The binder covered a surface of a bacterial DUF4269 domain-containing protein made up of several strands, their connecting loops and neighbouring helices, where aromatic and aliphatic side chains lay among acidic and amide groups. All structures and effects on binding described here were computed rather than measured.

Target sequence: MEKDWTNIEYLLNGNTKQQQSYNILMNANIFRILKEYSPILVGTIPLEIDIEKSDLDIICEVHNFYEFEKLIKNSFQKYENFNINKINENQAIVANFFIKEFEIEIYGQAIPTKEQYGYRHMIIEDKILKLGGNKLKREIINLKRNGIKTEPAFAKYLNLNGNSYEELLKLENMSNRDIELILS

Starting design, a 65-residue minibinder: MRKREREYRIEYPGASAYVIMTLDEDDDNESNGEYRYFDEDGEEISASELNKKFFKAYLEYLARQ

Structure prediction before any mutation:
């Protein structure tokens, strides 16, 4: 059964952090404001592998950075520590701000959100978590608490050599059976 | 069925790509558009192939998190 990652309603029926995330996103009207940009919540909270600091990462498909920046400023500049920057020679635009204890990050790039690395990593990580069960999940969280970033933690658990972010992507087209073999 | 197009460029380290958006002439919602991507040589590429060109920038972005 495929989860619809574009609809944040799953957070409402999730763990405590996910329910808090839902309320933050709904009260700030974030997904409605971003509706024309194919927004997807990605990262560790959707996967239930977050650690103590809570980040809400939202990716967007953005083809007009000027209009996007104007919308983001008009909607979110009132929030604590708001900033917005074009990064890496205007390849992407990123806004950051806080609502309560949650850091919100909105990342825009000129390609469909389901083609962005943030989504692709989340999908393969979710598949690995489902196939690896609670043992894998606990070890990923343990590695992250020891300072290892998420994708390197998955790569370390799976004994993947090379660049963690690149090597994980190679798994996205593998069958469940092939991934189970790697896990065994 | 008249179509309109908008063309713009995307920069990445050492190169660029361009995008052609096609939309019904009377539709002013660009999210309904069809987006096609091209490298500097004019060869059509997928969004996935374009995103490979951004891979280094993406890694640098993640390192700042």
């Amino acid at each position: 059964m495929e989860k619809d990652w574009t609809n944040i309603e799953y957070l409402l029926n999730g763990n405590t952090k996910q329910q808090q995330s839902y309320n933050i996103l709904m009260n700030a009207n974030i997904f409605r404001i971003l509706k024309e940009y194919s927004p997807i919540l990605v990262g560790t909270i959707p996967l239930e592998i977050d650690i103590e600091k809570s980040d809400l990462d939202i990716i967007c498909e953005v083809h007009n950075f000027y209009e996007f920046e104007k919308l983001i400023k008009n909607s979110f500049q009132k929030y604590e520590n708001f900033n917005i920057n074009k990064i890496n020679e205007n390849q992407a635009i990123v806004a950051n701000f806080f609502i309560k204890e949650f850091e919100i990050e909105i990342y825009g790039q000129a390609i469909p959100t389901k083609e962005q690395y943030g989504y692709r990593h989340m999908i393969i990580e979710d598949k690995i978590l489902k196939l690896g069960g609670n043992k894998l999940k606990r070890e990923i969280i343990n590695l992250k608490r020891n300072g290892i970033k998420t994708e390197p933690a998955f790569a370390k658990y799976l004994n993947l050599n090379g660049n963690s972010y690149e090597e994980l992507l190679k798994l996205e087209n593998m069958s469940n059976r092939d991934i189970e073999l790697i896990l065994s | 069925m008249r179509k309109r197009e908008r063309e713009y460029r995307i920069e990445y380290p050492g190169a660029s790509a361009y995008v052609i958006m096609t939309l019904d002439e009377d539709d002013d919602n660009e999210s309904n558009g069809e987006y096609r991507y091209f490298d500097e040589d004019g060869e059509e590429i997928s969004a996935s192939e374009l995103n490979k060109k951004f891979f280094k920038a993406y890694l640098e972005y993640l390192a700042r998190q």

In the starting model, the binder's helix supplied most of the interface. Its N51, F55 and Y58 gathered around target Y117, while Y61 lay against target I87, V94, E105 and Y107. From the binder's strands, Y8 and Y35 reached target H63, and Y37 met target A110 and I111. Each variant was built on the best design so far, called the incumbent, and compared with it. Mutations always refer to the binder.

In the F55L variant, predicted recognition of the target was poorer than in the incumbent. Binder F55 had packed from the helix against target Y117, Y165 and E166, and with leucine the complex could not be modelled reliably. Leucine is hydrophobic but smaller and not flat, so it probably filled the space by these tyrosines less well.

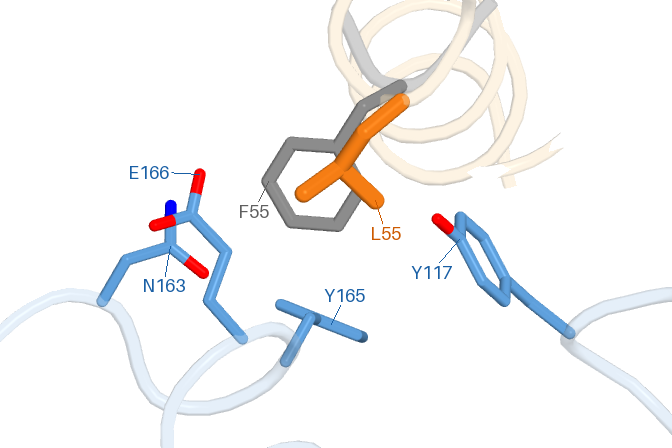
F55L near target Y117, Y165 and E166, with the old side chain in gray, the new one in orange and target residues in blue. These views use one predicted model apiece and draw its polar contacts as dashes; the text counts only contacts that most of the models share.

Under N51S, the modelled interface became weaker. Binder N51, one helical turn before F55, had hydrogen-bonded to target Q109 and packed against I111 and Y117. The serine variant had no dependable placement on the target. A short hydroxyl side chain may have been too polar for this partly hydrophobic site while lacking the reach of the amide.

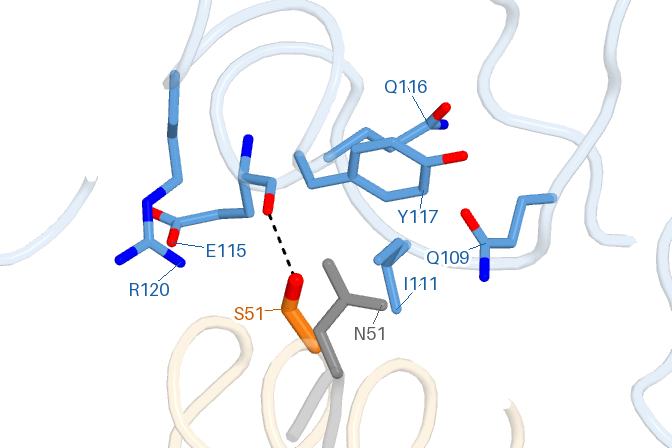
N51S near target Q109, I111 and Y117.

When E11Q/F54L/F55W was evaluated, it came out behind the incumbent in predicted binding. Binder E11, in the first strand, had made a backbone hydrogen bond to target Q91, and F54 had packed on the same residue from the helix. No reliable complex emerged, and the loss could not be divided between these changes and the larger ring at position 55.

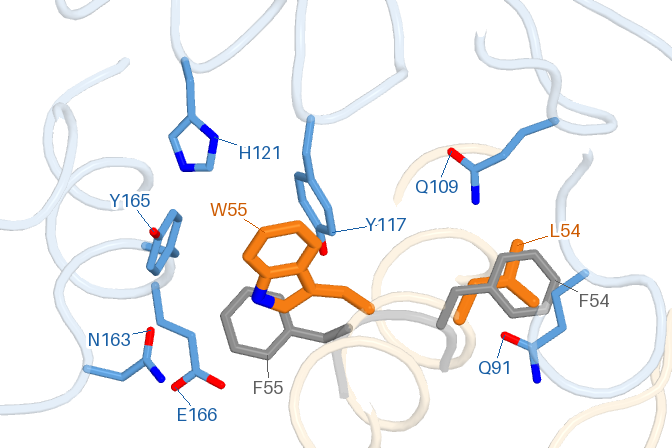
F54L and F55W near target Q91, Q109, Y117 and Y165.

The E11Q/K52Y/F55W complex was predicted to bind less tightly than the incumbent. Binder K52, on the helix, had only grazed target Y117, and the variant's position on the target was again uncertain. E11Q and F55W were shared with the preceding variant and so came under suspicion, but neither had been isolated.

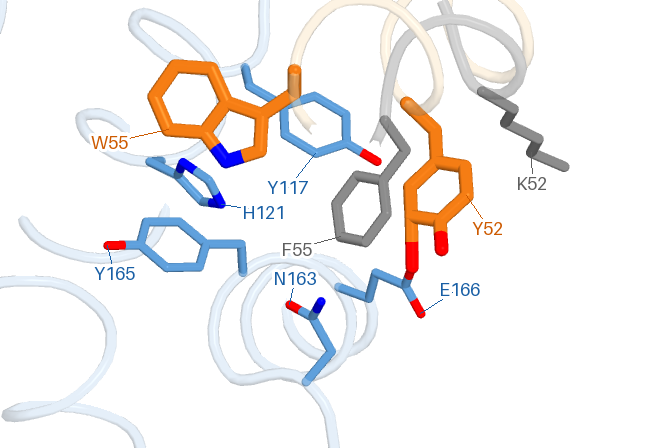
K52Y and F55W near target Y117, Y165 and E166.

Carrying P13L, the binder formed a weaker predicted interaction than the incumbent. Binder P13 sat in the loop after the first strand, at the fringe of target E89, and its replacement left no trustworthy pose. So slight a contact did not explain the result, although proline restricts the backbone and may have helped shape the loop.

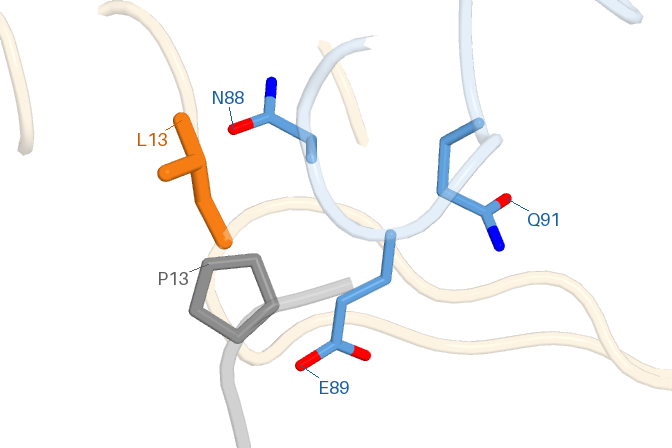
P13L near target N88, E89 and Q91.

In the E11Y variant, computed recognition of the target fell below that of the incumbent. Binder E11 had bonded to target Q91 through its backbone, which tyrosine could in principle also do, yet no well-defined complex was obtained. The bulky ring may have been hard to accommodate beside the target loop containing E89.

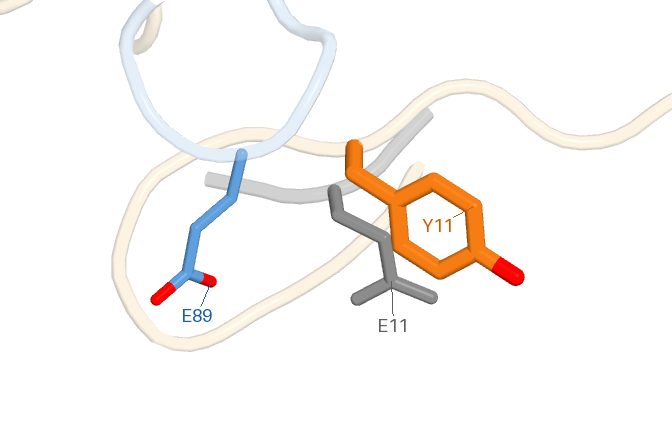
E11Y near target E89.

Under Y8S, the predicted interface became much stronger, and this variant became the incumbent. Binder Y8 had packed against and hydrogen-bonded to target H63, whereas serine hardly reached it. Further along the strand, the backbone of binder R9 gained a hydrogen bond to target N90, I10 packed on N90, and E11 paired backbone to backbone with target E89. Binder A57 lost its contact with target N88. The tyrosine had plausibly held the strand away from this loop, so that giving up its own contacts allowed a better fit.

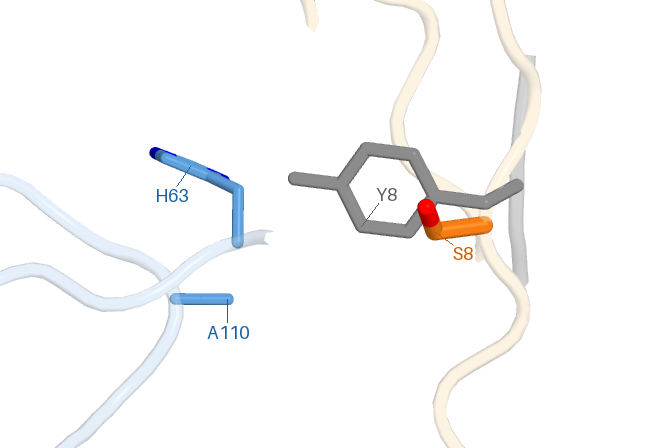
Y8S near target H63 and A110.

When E11Q was evaluated alone on the new incumbent, predicted binding came out about level, and the mutation was not kept. Glutamine, like glutamate, packed on target E89 and preserved the backbone pairing. Removing a negative charge beside an acidic residue might have been expected to help, but the contact appeared to depend mainly on the main chain.

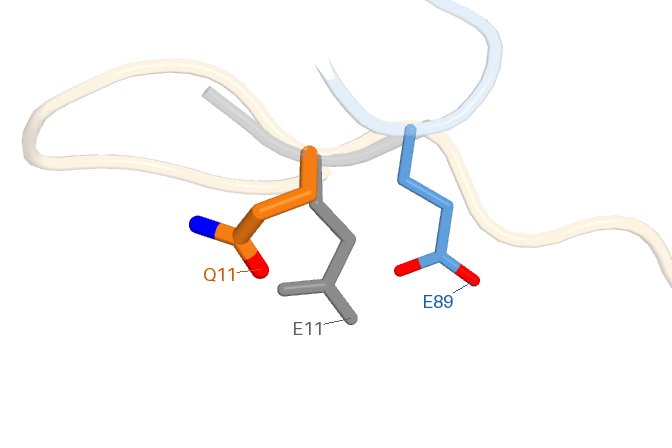
E11Q near target E89.

The S48H/F55W/K56Y complex was predicted to bind far less tightly than the incumbent. On the binder's helix, S48 had lightly brushed target E115 and R120, F55 had occupied its site by Y117 and Y165, and K56 had made no lasting contact. The variant could not be placed with confidence. Tryptophan at position 55 had again accompanied a loss, though any of the three larger side chains could have contributed.

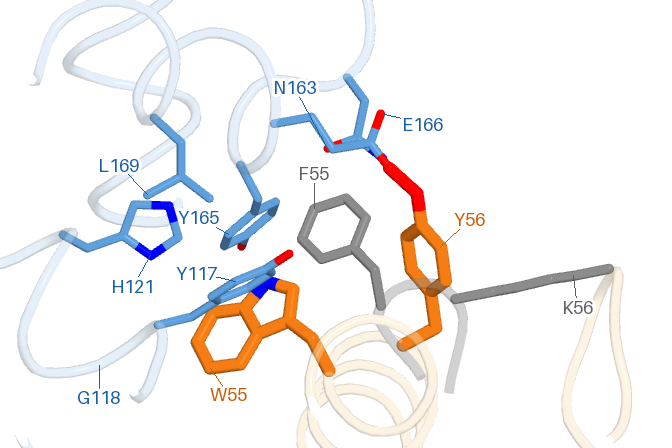
F55W and K56Y near target Y117, N163, Y165 and E166.

Carrying E11Q/N51A/F54L, the binder formed a much stronger predicted interaction, and all three mutations were carried forward. Binder Q11 kept the backbone pairing with target E89. A51 gave up the hydrogen bonds of asparagine and only skimmed target I111, E115, Y117 and R120, while L54 packed on target Q109 and I111 where phenylalanine had lain on Q91. Binder S48 gained a hydrogen bond to target R120, L50 met target I111 and R9 packed on target E89. Packing was lost between binder I10, F55 and Y58 and target Q91, E166 and Y117, respectively.

The smaller side chains may have let the helix settle differently, with alanine suiting a helix and a partly hydrophobic site better than serine had. The earlier neutrality of E11Q pointed toward the helix mutations, but neither was tested alone.

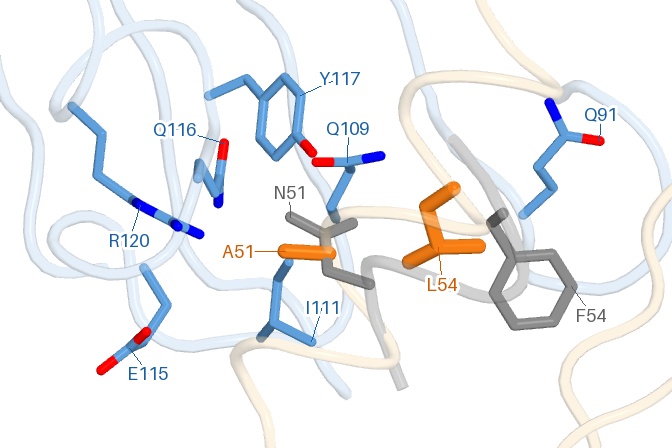
N51A and F54L near target Q91, Q109, I111 and Y117.

In the F55W variant, predicted recognition was far poorer than in the incumbent. Phenylalanine had packed on target Y117 and Y165, but tryptophan held no stable contact. The binder shifted, and its R9, I10 and Q11 lost their interactions with target E89 and N90. This isolated F55W as harmful in the model and made it a likely contributor to the earlier combined losses. Together with F55L, it suggested a site closely fitted to a phenyl ring.

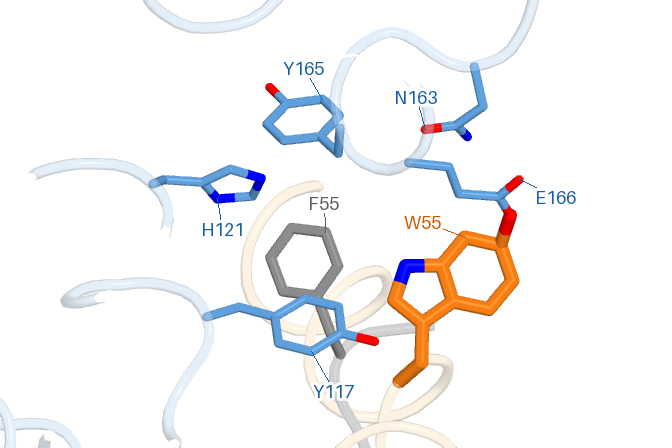
F55W near target Y117, H121 and Y165.

Under P13R, the modelled interface became much weaker. Binder P13 had lain at the edge of target N88 and Q91, and arginine found no consistent partner. Binder I10 gained packing on target Q91, but R9, Y12 and L54 lost theirs on target E89, Q91 and I111, respectively. Since both hydrophobic and charged replacements had fared worse, proline probably served to position the adjoining strand.

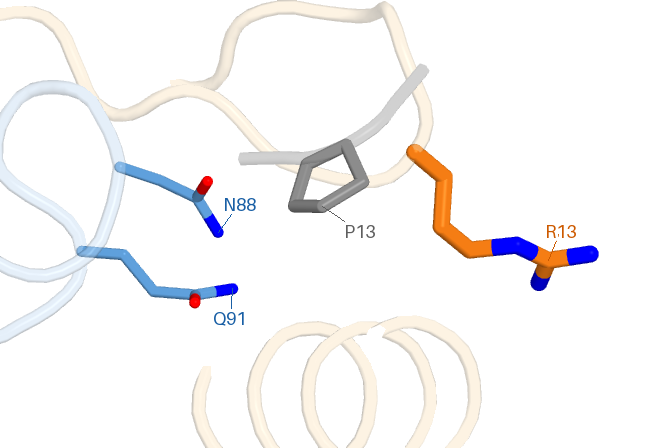
P13R near target N88 and Q91.

When R9W/Y12I/Y58L was evaluated, it came out far behind the incumbent in predicted binding. Binder R9 had formed a salt bridge with target E89, Y12 had packed on target Q91, and Y58 had covered target I87 and Y107. The variant gave no credible pose. It removed a complementary charge and two aromatic rings at once, so their separate costs remained unknown.

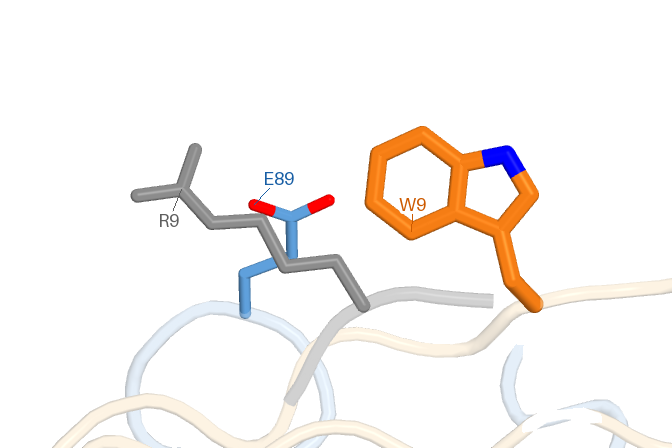
R9W near target E89, with the variant superimposed on the earlier design's pose.

The K56Y complex was predicted to bind more tightly than the incumbent and replaced it. Binder K56 had only just reached target E166, whereas tyrosine packed against E166 and hydrogen-bonded to both it and N163. Binder Y58 also gained packing on target V94, while L54 lost contact with target I111. A rigid ring tipped with a hydroxyl apparently suited this polar rim better than a flexible lysine, a benefit that had not been visible alongside S48H and F55W.

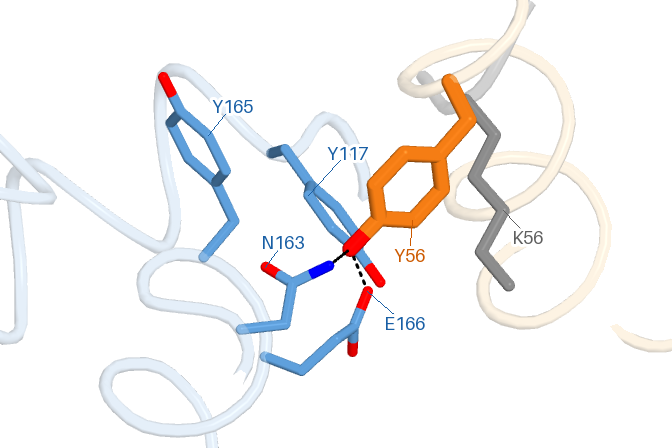
K56Y near target N163, Y165 and E166.

Carrying S31R, the binder formed a predicted interaction that roughly matched the incumbent's, and the mutation was not adopted. Binder S31, in a loop, had been in marginal contact with target E36. Arginine packed on E36, formed a salt bridge with it and hydrogen-bonded to its backbone. These additions brought no clear gain, perhaps because an ion pair at the periphery competes with water and restrains a flexible side chain.

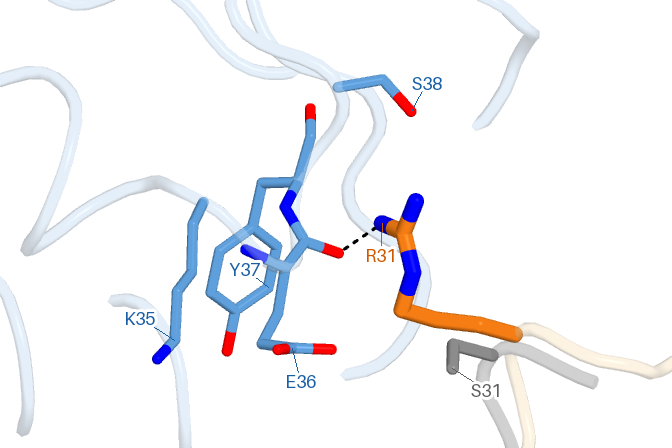
S31R near target E36 and its neighbours K35, Y37 and S38.

In the K52V variant, predicted recognition was poorer than in the incumbent, which was retained. Binder K52 had packed on target Y117 and E166, and valine reached only Y117. The loss probably reflected the shorter side chain, the removal of positive charge near E166, or valine's lower preference for helices.

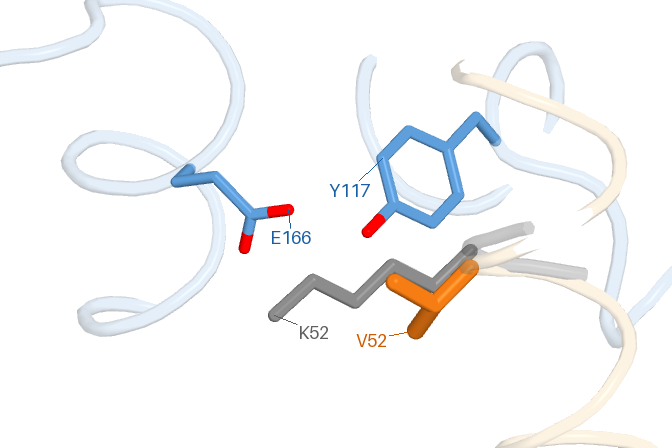
K52V near target Y117 and E166.

The best design overall was Y8S/E11Q/N51A/F54L/K56Y, which had a confidently modelled interface and far better predicted binding than the starting design.

Final design: MRKRERESRIQYPGASAYVIMTLDEDDDNESNGEYRYFDEDGEEISASELAKKLFYAYLEYLARQ

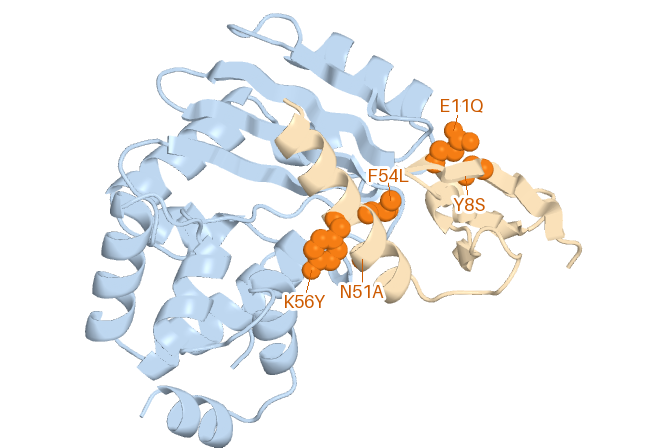
The whole final complex, with the target in pale blue, the binder in pale orange and side chains that differ from the start as orange spheres.

For this target, the predictions favored a binder whose helix placed phenylalanine at position 55 against target Y117 and Y165, flanked by a long lysine at 52 and a hydrogen-bonding tyrosine at 56 facing target E166. Alanine at 51 and leucine at 54 were favored in combination near target Q109 and I111. Binder Y58 and Y61 covered the hydrophobic patch around target I87, although their individual importance was not established. On the first strand, the predictions favored a small residue at 8, which appeared to let positions 9 to 11 meet target E89 and N90, with either glutamate or glutamine at 11 and proline following at 13. They argued against leucine or tryptophan at 55, serine at 51, valine at 52, tyrosine at 11, leucine or arginine at 13, and replacing R9, Y12 and Y58 together, and they gave no clear reward for a peripheral salt bridge to target E36.